# Side-chain replacements in a minibinder against a Kordiimonas Hpt domain-containing protein

The target is an Hpt domain-containing protein from Kordiimonas.

Target sequence: MGDTYPVFDESVFERMKSDVGDDVALMLLGSLQGEIGKGAVALRQHFIAQDYHMLENQAHALKSAVRSFGAMKLGEACLELEMAGKENRSWSELEQLLNDFESVSDETLSALKQ

Starting minibinder sequence: MSEREEEEEELRRRKQHLERLRDLRDFFRYQRENGFFEGFDPEELDEFEEKLEEVVERIEREVEELAERLRQ

Predicted structure:
């Protein structure tokens, strides 16, 4: 597969800082870190409830947010969860995707701090 | 690379940048709607949103101007 997406594309975030100023960009980055945490919890809850629709919607929203900051690998993990939910794939497959998402989420949060 | 080819690549880069800025604007609005910035001065948040919109509109105009030049 062509999964060469970076955990964090710094050029995207540097461009954002140039556009809106460092203070605003850092405030929004803090907001994103919170959203990733809350989004991960929500995704796990929707998986436990076996709610395809809510899982799809949460993954879709998180995908857009993380991509706008350059978190491309997490964006891809979100896309995979979104599509799996939309296609009503097996809950065994969804658990694997969610475990992968949670791993990439931790990796992403570590990269955003640095 | 020719001057025209450089401008076509620049147009592509500016379009990608514009899409990211629009997503950022939407994310900021979403976070405001969900109370994430509740401890902040509402007037300061209004100013940030206005600045972000102005940046988006400026880049939209730059993209259109370059696209128009390349069509001639």
């Amino acid at each position: 597969m062509g999964d060469t997406y970076p955990v964090f594309d710094e050029s995207v975030f540097e461009r954002m800082k140039s556009d809106v100023g460092d203070d605003v960009a850092l405030m929004l980055l803090g907001s994103l870190q919170g959203e990733i945490g809350k989004g991960a919890v929500a995704l796990r809850q929707h998986f436990i409830a076996q709610d395809y629709h809510m899982l799809e919607n949460q993954a879709h929203a998180l995908k857009s947010a993380v991509r706008s900051f350059g978190a491309m690998k997490l964006g891809e993990a979100c896309l995979e969860l979104e599509m799996a939910g939309k296609e009503n794939r097996s809950w065994s497959e969804l658990e694997q995707l969610l475990n992968d998402f949670e791993s990439v989420s931790d990796e992403t949060l570590s990269a955003l701090k640095q | 690379m020719s001057e025209r080819e450089e401008e076509e690549e620049e147009l592509r880069r500016r379009k990608q940048h514009l899409e990211r800025l629009r997503d950022l604007r939407d994310f900021f609005r979403y976070q405001r709607e969900n109370g994430f910035f509740e401890g902040f001065d509402p007037e300061e948040l209004d100013e940030f949103e206005e600045k972000l919109e102005e940046v988006v509109e400026r880049i939209e105009r730059e993209v259109e101007e370059l696209a128009e030049r390349l069509r001639q």

All structures and binding effects described here are predicted by computation; none is a laboratory measurement.

## 1. F27L

Replacing binder F27 with leucine is disfavored by the calculation, relative to the starting design that serves as the reference. In the binder's first helix, F27 lies against target L28, S31, L32, E35, A65 and F69, a broad and largely nonpolar patch. With leucine, the model cannot place the binder reliably. Leucine is still hydrophobic, but it probably lacks the reach and flat face needed to cover this patch.

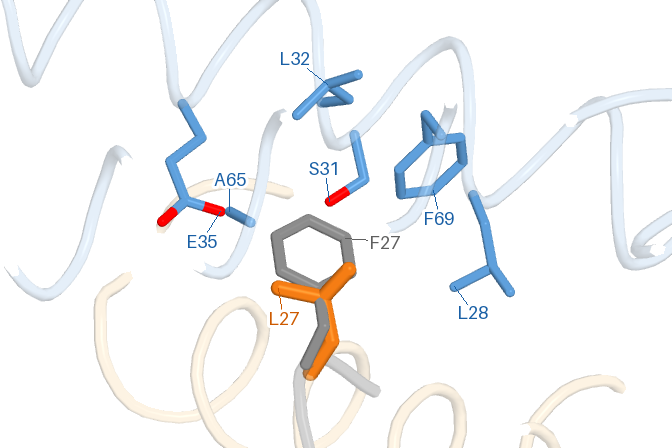
Binder F27L near target L28, S31, L32, E35, A65 and F69, with the old side chain in gray, the new one in orange and target residues in blue. Here and below, any dashes link polar atoms that lie close in one sampled model; only those that persist from model to model count as bonds in the text.

## 2. L52K

With L52K, computed binding goes down. The leucine, in the binder's second helix, only grazes target V20, yet the lysine variant has no dependable bound arrangement. So light a contact does not explain the loss. A charge may be costly beside the nonpolar valine, or the leucine may help hold the binder's helices together.

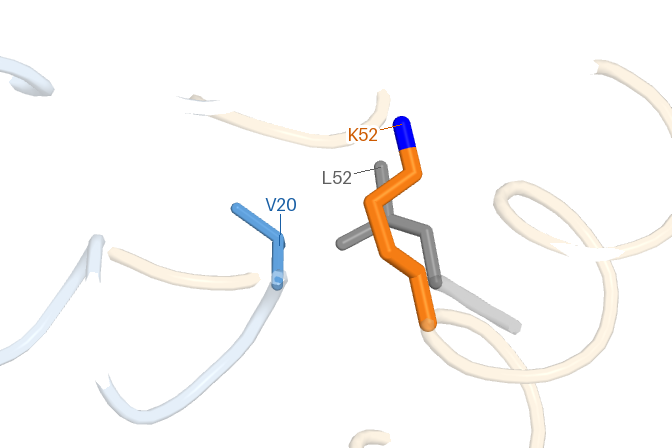
Binder L52K beside target V20.

## 3. F27L and F36Q

The variant combining F27L and F36Q is predicted to bind more weakly. It removes both the ring that covers the patch around target L32 and F69 and a ring in the binder's loop that rests on target S31. Its position on the target is uncertain. F27L is already unfavorable alone, so all we learn about the polar glutamine is that it does not rescue that replacement.

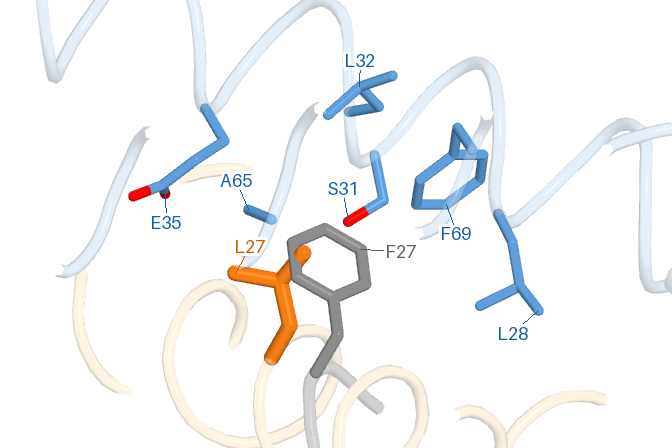
Binder F27L from the paired variant, with target L28, S31, L32, E35, A65 and F69.

## 4. D23W and K51W

The predicted effect of D23W with K51W is negative. In the reference, D23 in the binder's first helix just reaches target S68, and K51 in the second just reaches target V20. The variant yields no trustworthy complex. Two bulky rings may crowd the edges of the interface, or the lost charges may matter to the binder itself. The effects of the two replacements cannot be separated.

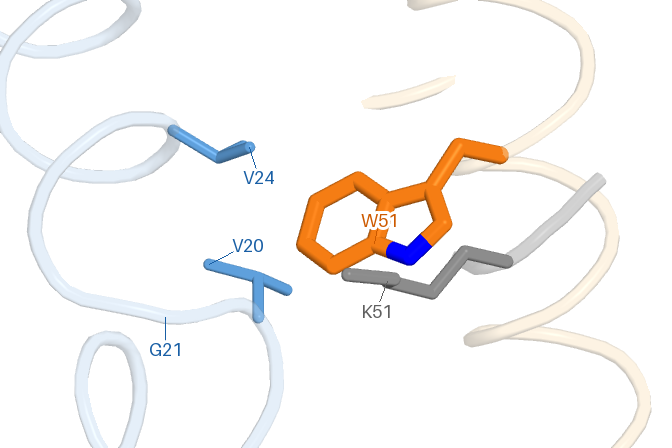
Binder K51W near target V20, G21 and V24.

## 5. F27T and Y30R

Computed binding falls when F27T is paired with Y30R. Binder F27 makes extensive contact around target L32, A65 and F69, whereas Y30, also in the first helix, only brushes target E35. An arginine could in principle pair with that glutamate, but the prediction is too uncertain to show any such contact. Losing the large ring to a small, polar threonine is a plausible cause, given the F27L result, although neither replacement is tested alone.

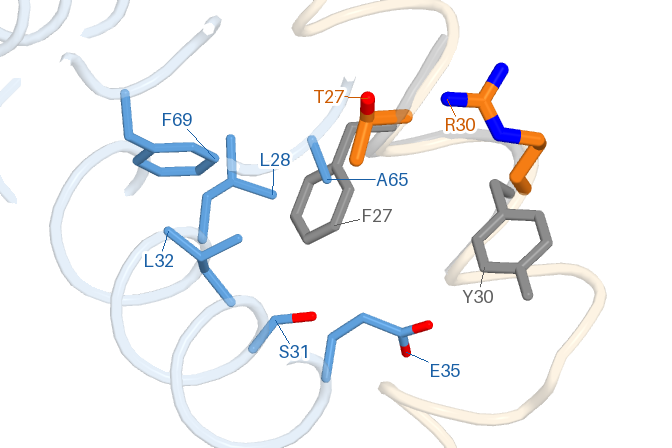
Binder F27T and Y30R, with the variant laid onto the earlier design's pose, near target L28, S31, L32, E35, A65 and F69.

## 6. F28N

The calculation disfavors F28N. This phenylalanine in the binder's first helix sits against target L28, and with asparagine the binder finds no well-defined placement. An amide needs hydrogen-bond partners that a leucine side chain cannot offer, so the variant likely trades a good hydrophobic contact for a poorly satisfied polar group.

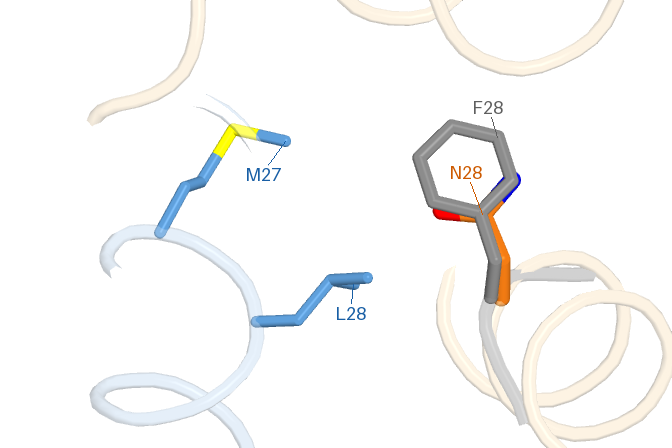
Binder F28N, with the variant laid onto the earlier design's pose, beside target M27 and L28.

## 7. R20M

R20M leaves computed binding about the same. The arginine, in the binder's first helix, leans on target V12, while methionine makes only glancing contact with target V12, R67 and S68. Neither the positive charge nor the firmer contact with the valine appears essential. The starting design remains the reference.

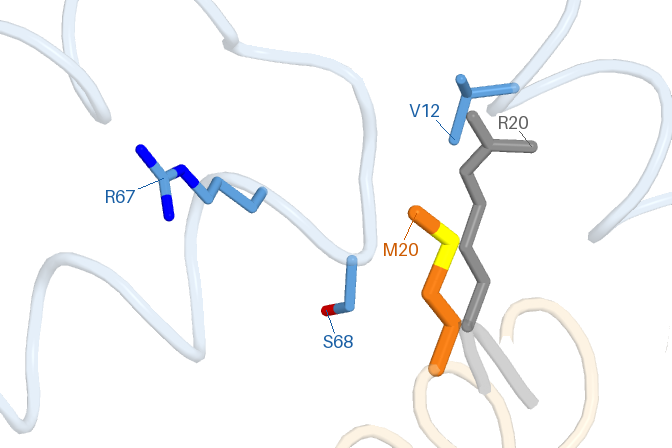
Binder R20M near target V12, R67 and S68.

## 8. F37H and F40M

Together, the loop replacements F37H and F40M have a roughly neutral predicted effect. Binder F37 rests on target M27 and S31, but histidine keeps only a light touch on S31. Methionine at position 40 preserves the phenylalanine's contact with target M27, and elsewhere binder Q31 loses its hydrogen bond to target S31. These loop positions seem more tolerant than the rings in the first helix, though opposing effects could be cancelling. Neither replacement is kept.

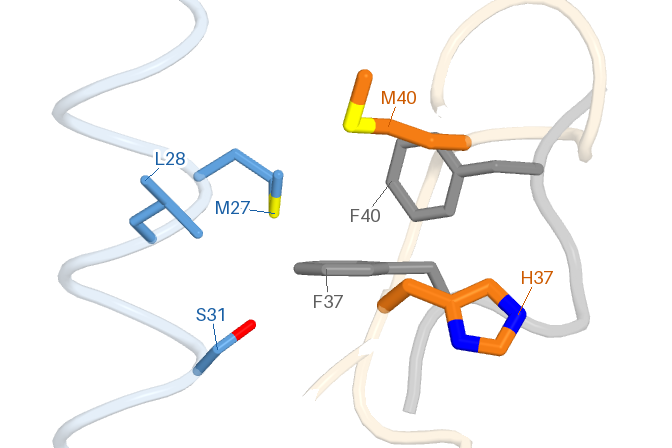
Binder F37H and F40M near target M27, L28 and S31.

## 9. L24A

The L24A variant is predicted to bind far more tightly. In the middle of the binder's first helix, L24 presses against target M16, L28 and F69. Alanine only skims target M16 and S68, and binder L21 also loses its packing against target D19.

The contacts alone do not explain the gain, since they become sparser. One possibility is that leucine is too bulky here and that alanine, which also suits a helix well, lets the binder settle more comfortably. A residue with extensive contacts is not necessarily the best fit. L24A is carried forward, and this variant becomes the reference.

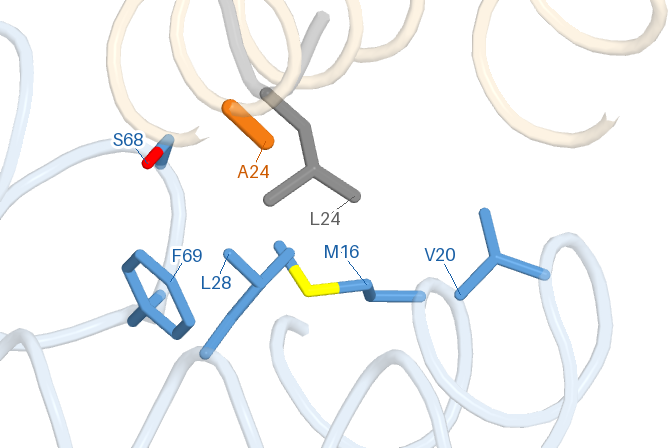
Binder L24A among target M16, V20, L28, S68 and F69.

## 10. L45E and L52R

Adding L45E and L52R to the new reference sends computed binding down sharply. Both leucines belong to the binder's second helix: L45 lightly meets target M27, and L52 now lies against target V20 and V24. With the two charged residues, no reliable complex emerges. Burying charges against this nonpolar surface is probably costly, which agrees with L52K, but the share due to each replacement is unknown.

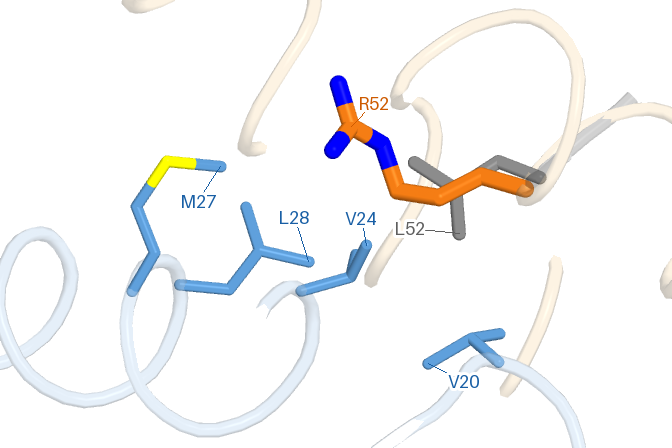
Binder L52R, with the variant laid onto the earlier design's pose, near target V20, V24, M27 and L28.

## 11. F37L

F37L is favored by the calculation. The phenylalanine in the binder's loop sits firmly on target M27 and S31, whereas leucine touches both only lightly. Nearby, binder Q31 gains a hydrogen bond to target E35, and binder F36 shifts from target S31 to K38.

The benefit may come from these neighbors, with a smaller but still nonpolar side chain letting the loop adjust. The reference now carries L24A and F37L.

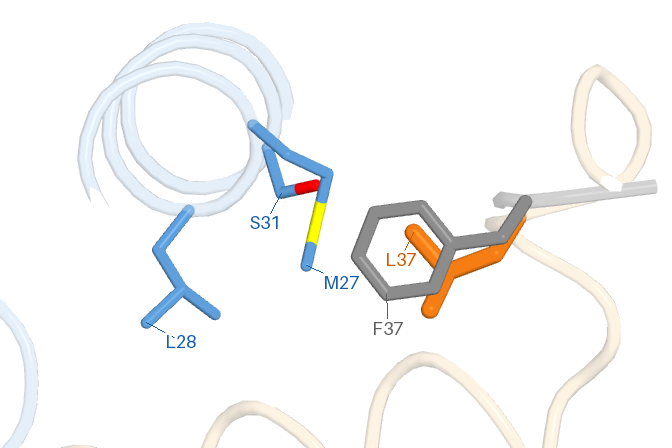
Binder F37L beside target M27, L28 and S31.

## 12. F36I

With F36I, the binder is predicted to bind more weakly. The loop phenylalanine lies against target K38, while isoleucine makes only marginal contact with target S31, E35 and K38. Binder F27 gains packing against target L28, but in the second helix, binder L52 loses target L28 and binder V55 loses target V20.

An aromatic face suits the long carbon chain and positive charge of a lysine. The shorter, branched isoleucine probably cannot substitute for it, and F36 stays.

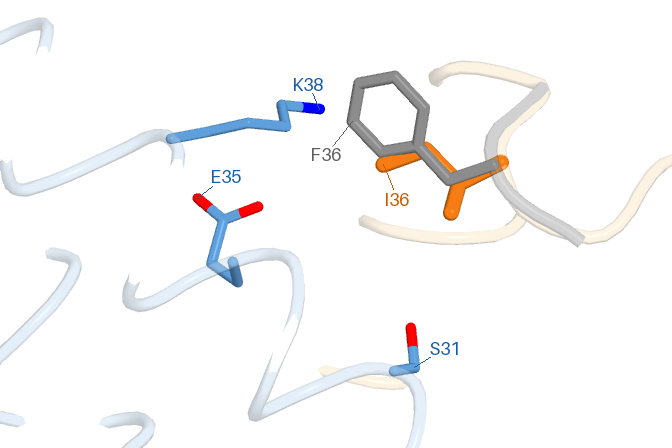
Binder F36I near target S31, E35 and K38.

## 13. R20N

Computed binding is essentially unchanged by R20N. In the current reference, binder R20 contacts target V12 and S68. The shorter asparagine keeps only S68, while binder A24 comes to rest against target M16. As with methionine, the arginine appears dispensable, but replacing it brings no clear gain. The reference is unchanged.

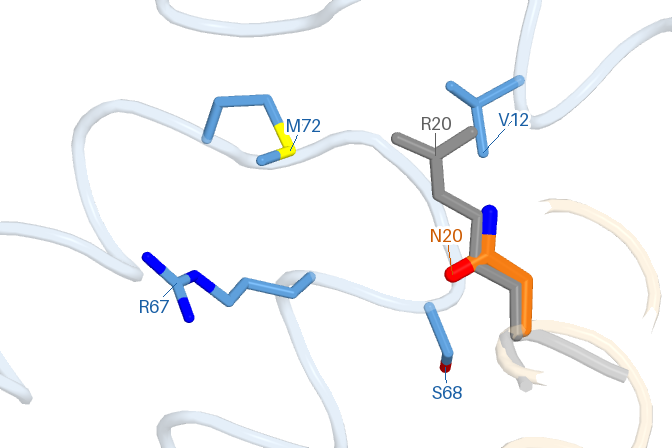
Binder R20N near target V12, R67, S68 and M72.

## 14. R20N and F40Y

The predicted effect of R20N combined with F40Y is positive. Binder N20 again keeps target S68 and gives up V12, and binder A24 again meets target M16. In the loop, tyrosine rests on target M27 just as phenylalanine does. Binder L52 loses its packing with target V20, and binder R14 comes close to the like-charged target R15.

Because R20N alone is neutral, the gain points to F40Y, either by itself or in combination with N20. The contacts offer no clear reason, although tyrosine retains the ring and adds a hydroxyl that could suit a partly exposed site. Both replacements join the reference.

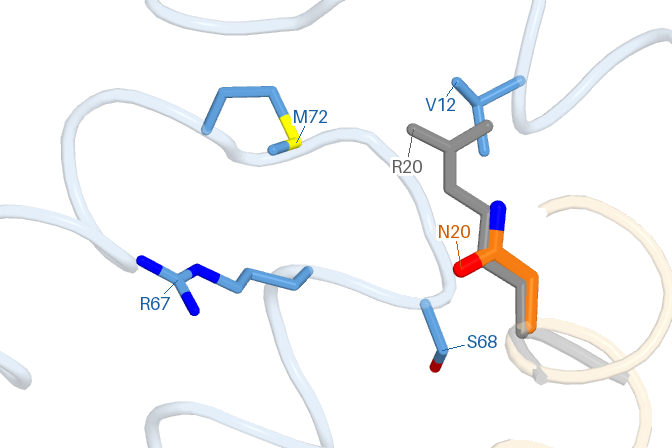
Binder R20N from the paired variant, with target V12, R67, S68 and M72.

## 15. H17S and L21V

Introducing H17S and L21V into the binder's first helix makes little difference to computed binding. H17 lies against target R15 and hydrogen-bonds to target D19, whereas serine hydrogen-bonds to both. L21 only grazes target M16, D19 and V20, while valine sits more snugly on D19 and V20.

Elsewhere, target F69 exchanges its contact with binder F27 for one with A24, and F27 picks up target L28. Binder R58 loses its salt bridge to target D19, and binder R13 approaches the like-charged target R15. Gains and losses appear to balance, and the pair is not adopted.

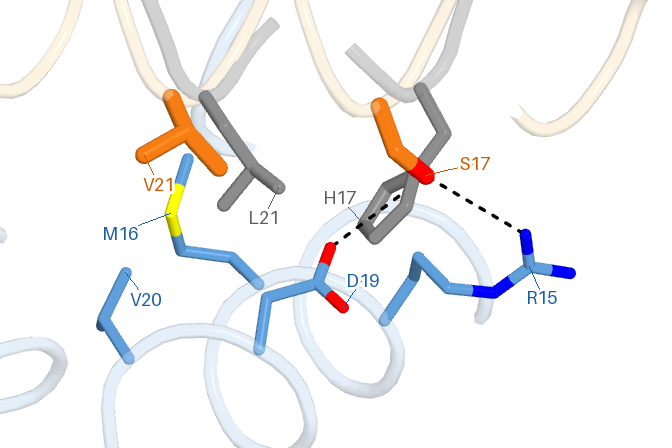
Binder H17S and L21V near target R15, M16, D19 and V20.

## 16. H17S

On its own, H17S is disfavored by the calculation. Serine keeps the hydrogen bond to target D19 but loses the histidine's contact with target R15. Binder L21 gains packing on target D19, binder L52 regains target V20, and binder R14 moves away from target R15. However, the binder also loses the contact of A24 with target M16 and the salt bridge from R58 to target D19.

Histidine probably helps by engaging both R15 and D19. Serine manages that only alongside L21V, which suggests that valine compensates for it in the previous variant. H17 is retained.

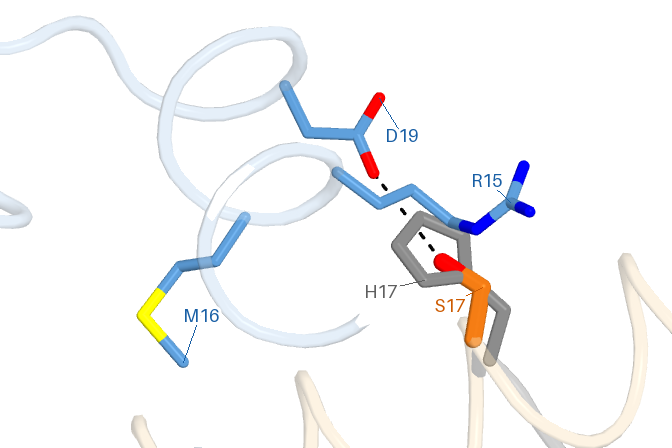
Binder H17S near target R15, M16 and D19.

## What the target wants from a binder

The best design overall is variant 14, carrying R20N, L24A, F37L and F40Y. It is predicted to bind far more tightly than the starting design, with a confidently modelled interface.

Final sequence: MSEREEEEEELRRRKQHLENLRDARDFFRYQRENGFLEGYDPEELDEFEEKLEEVVERIEREVEELAERLRQ

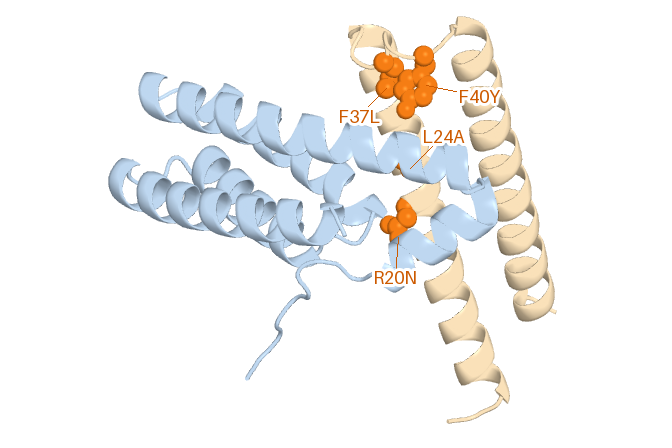
The whole final complex, with the target in pale blue, the binder in pale orange and the side chains that differ from the start as orange spheres.

In the binder's first helix, the predictions favor large aromatic residues next to a small one. F27 covers target S31, L32, E35, A65 and F69, and F28 covers target M27 and L28. Alanine at position 24, facing target M16, gives the largest predicted gain. Position 20, near target S68, accepts arginine, methionine or asparagine.

In the loop, they favor phenylalanine at 36 against target K38, leucine over phenylalanine at 37, and tyrosine at 40 against target M27, the last tested only with N20. The second helix meets target V20, V24 and M27 with the nonpolar F48, L52 and V55, together with K51.

Polar contacts flank this hydrophobic center. Binder H17 engages target R15 and D19, and Q31 hydrogen-bonds to target E35. Binder R58 forms a salt bridge with target D19, although positions 31 and 58 are never varied.

The predictions argue against giving up the rings at binder positions 27, 28 or 36, placing a positive charge at 52, or shortening H17 to serine by itself. They also disfavor added bulk in the form of paired tryptophans at 23 and 51, or a return to leucine at 24.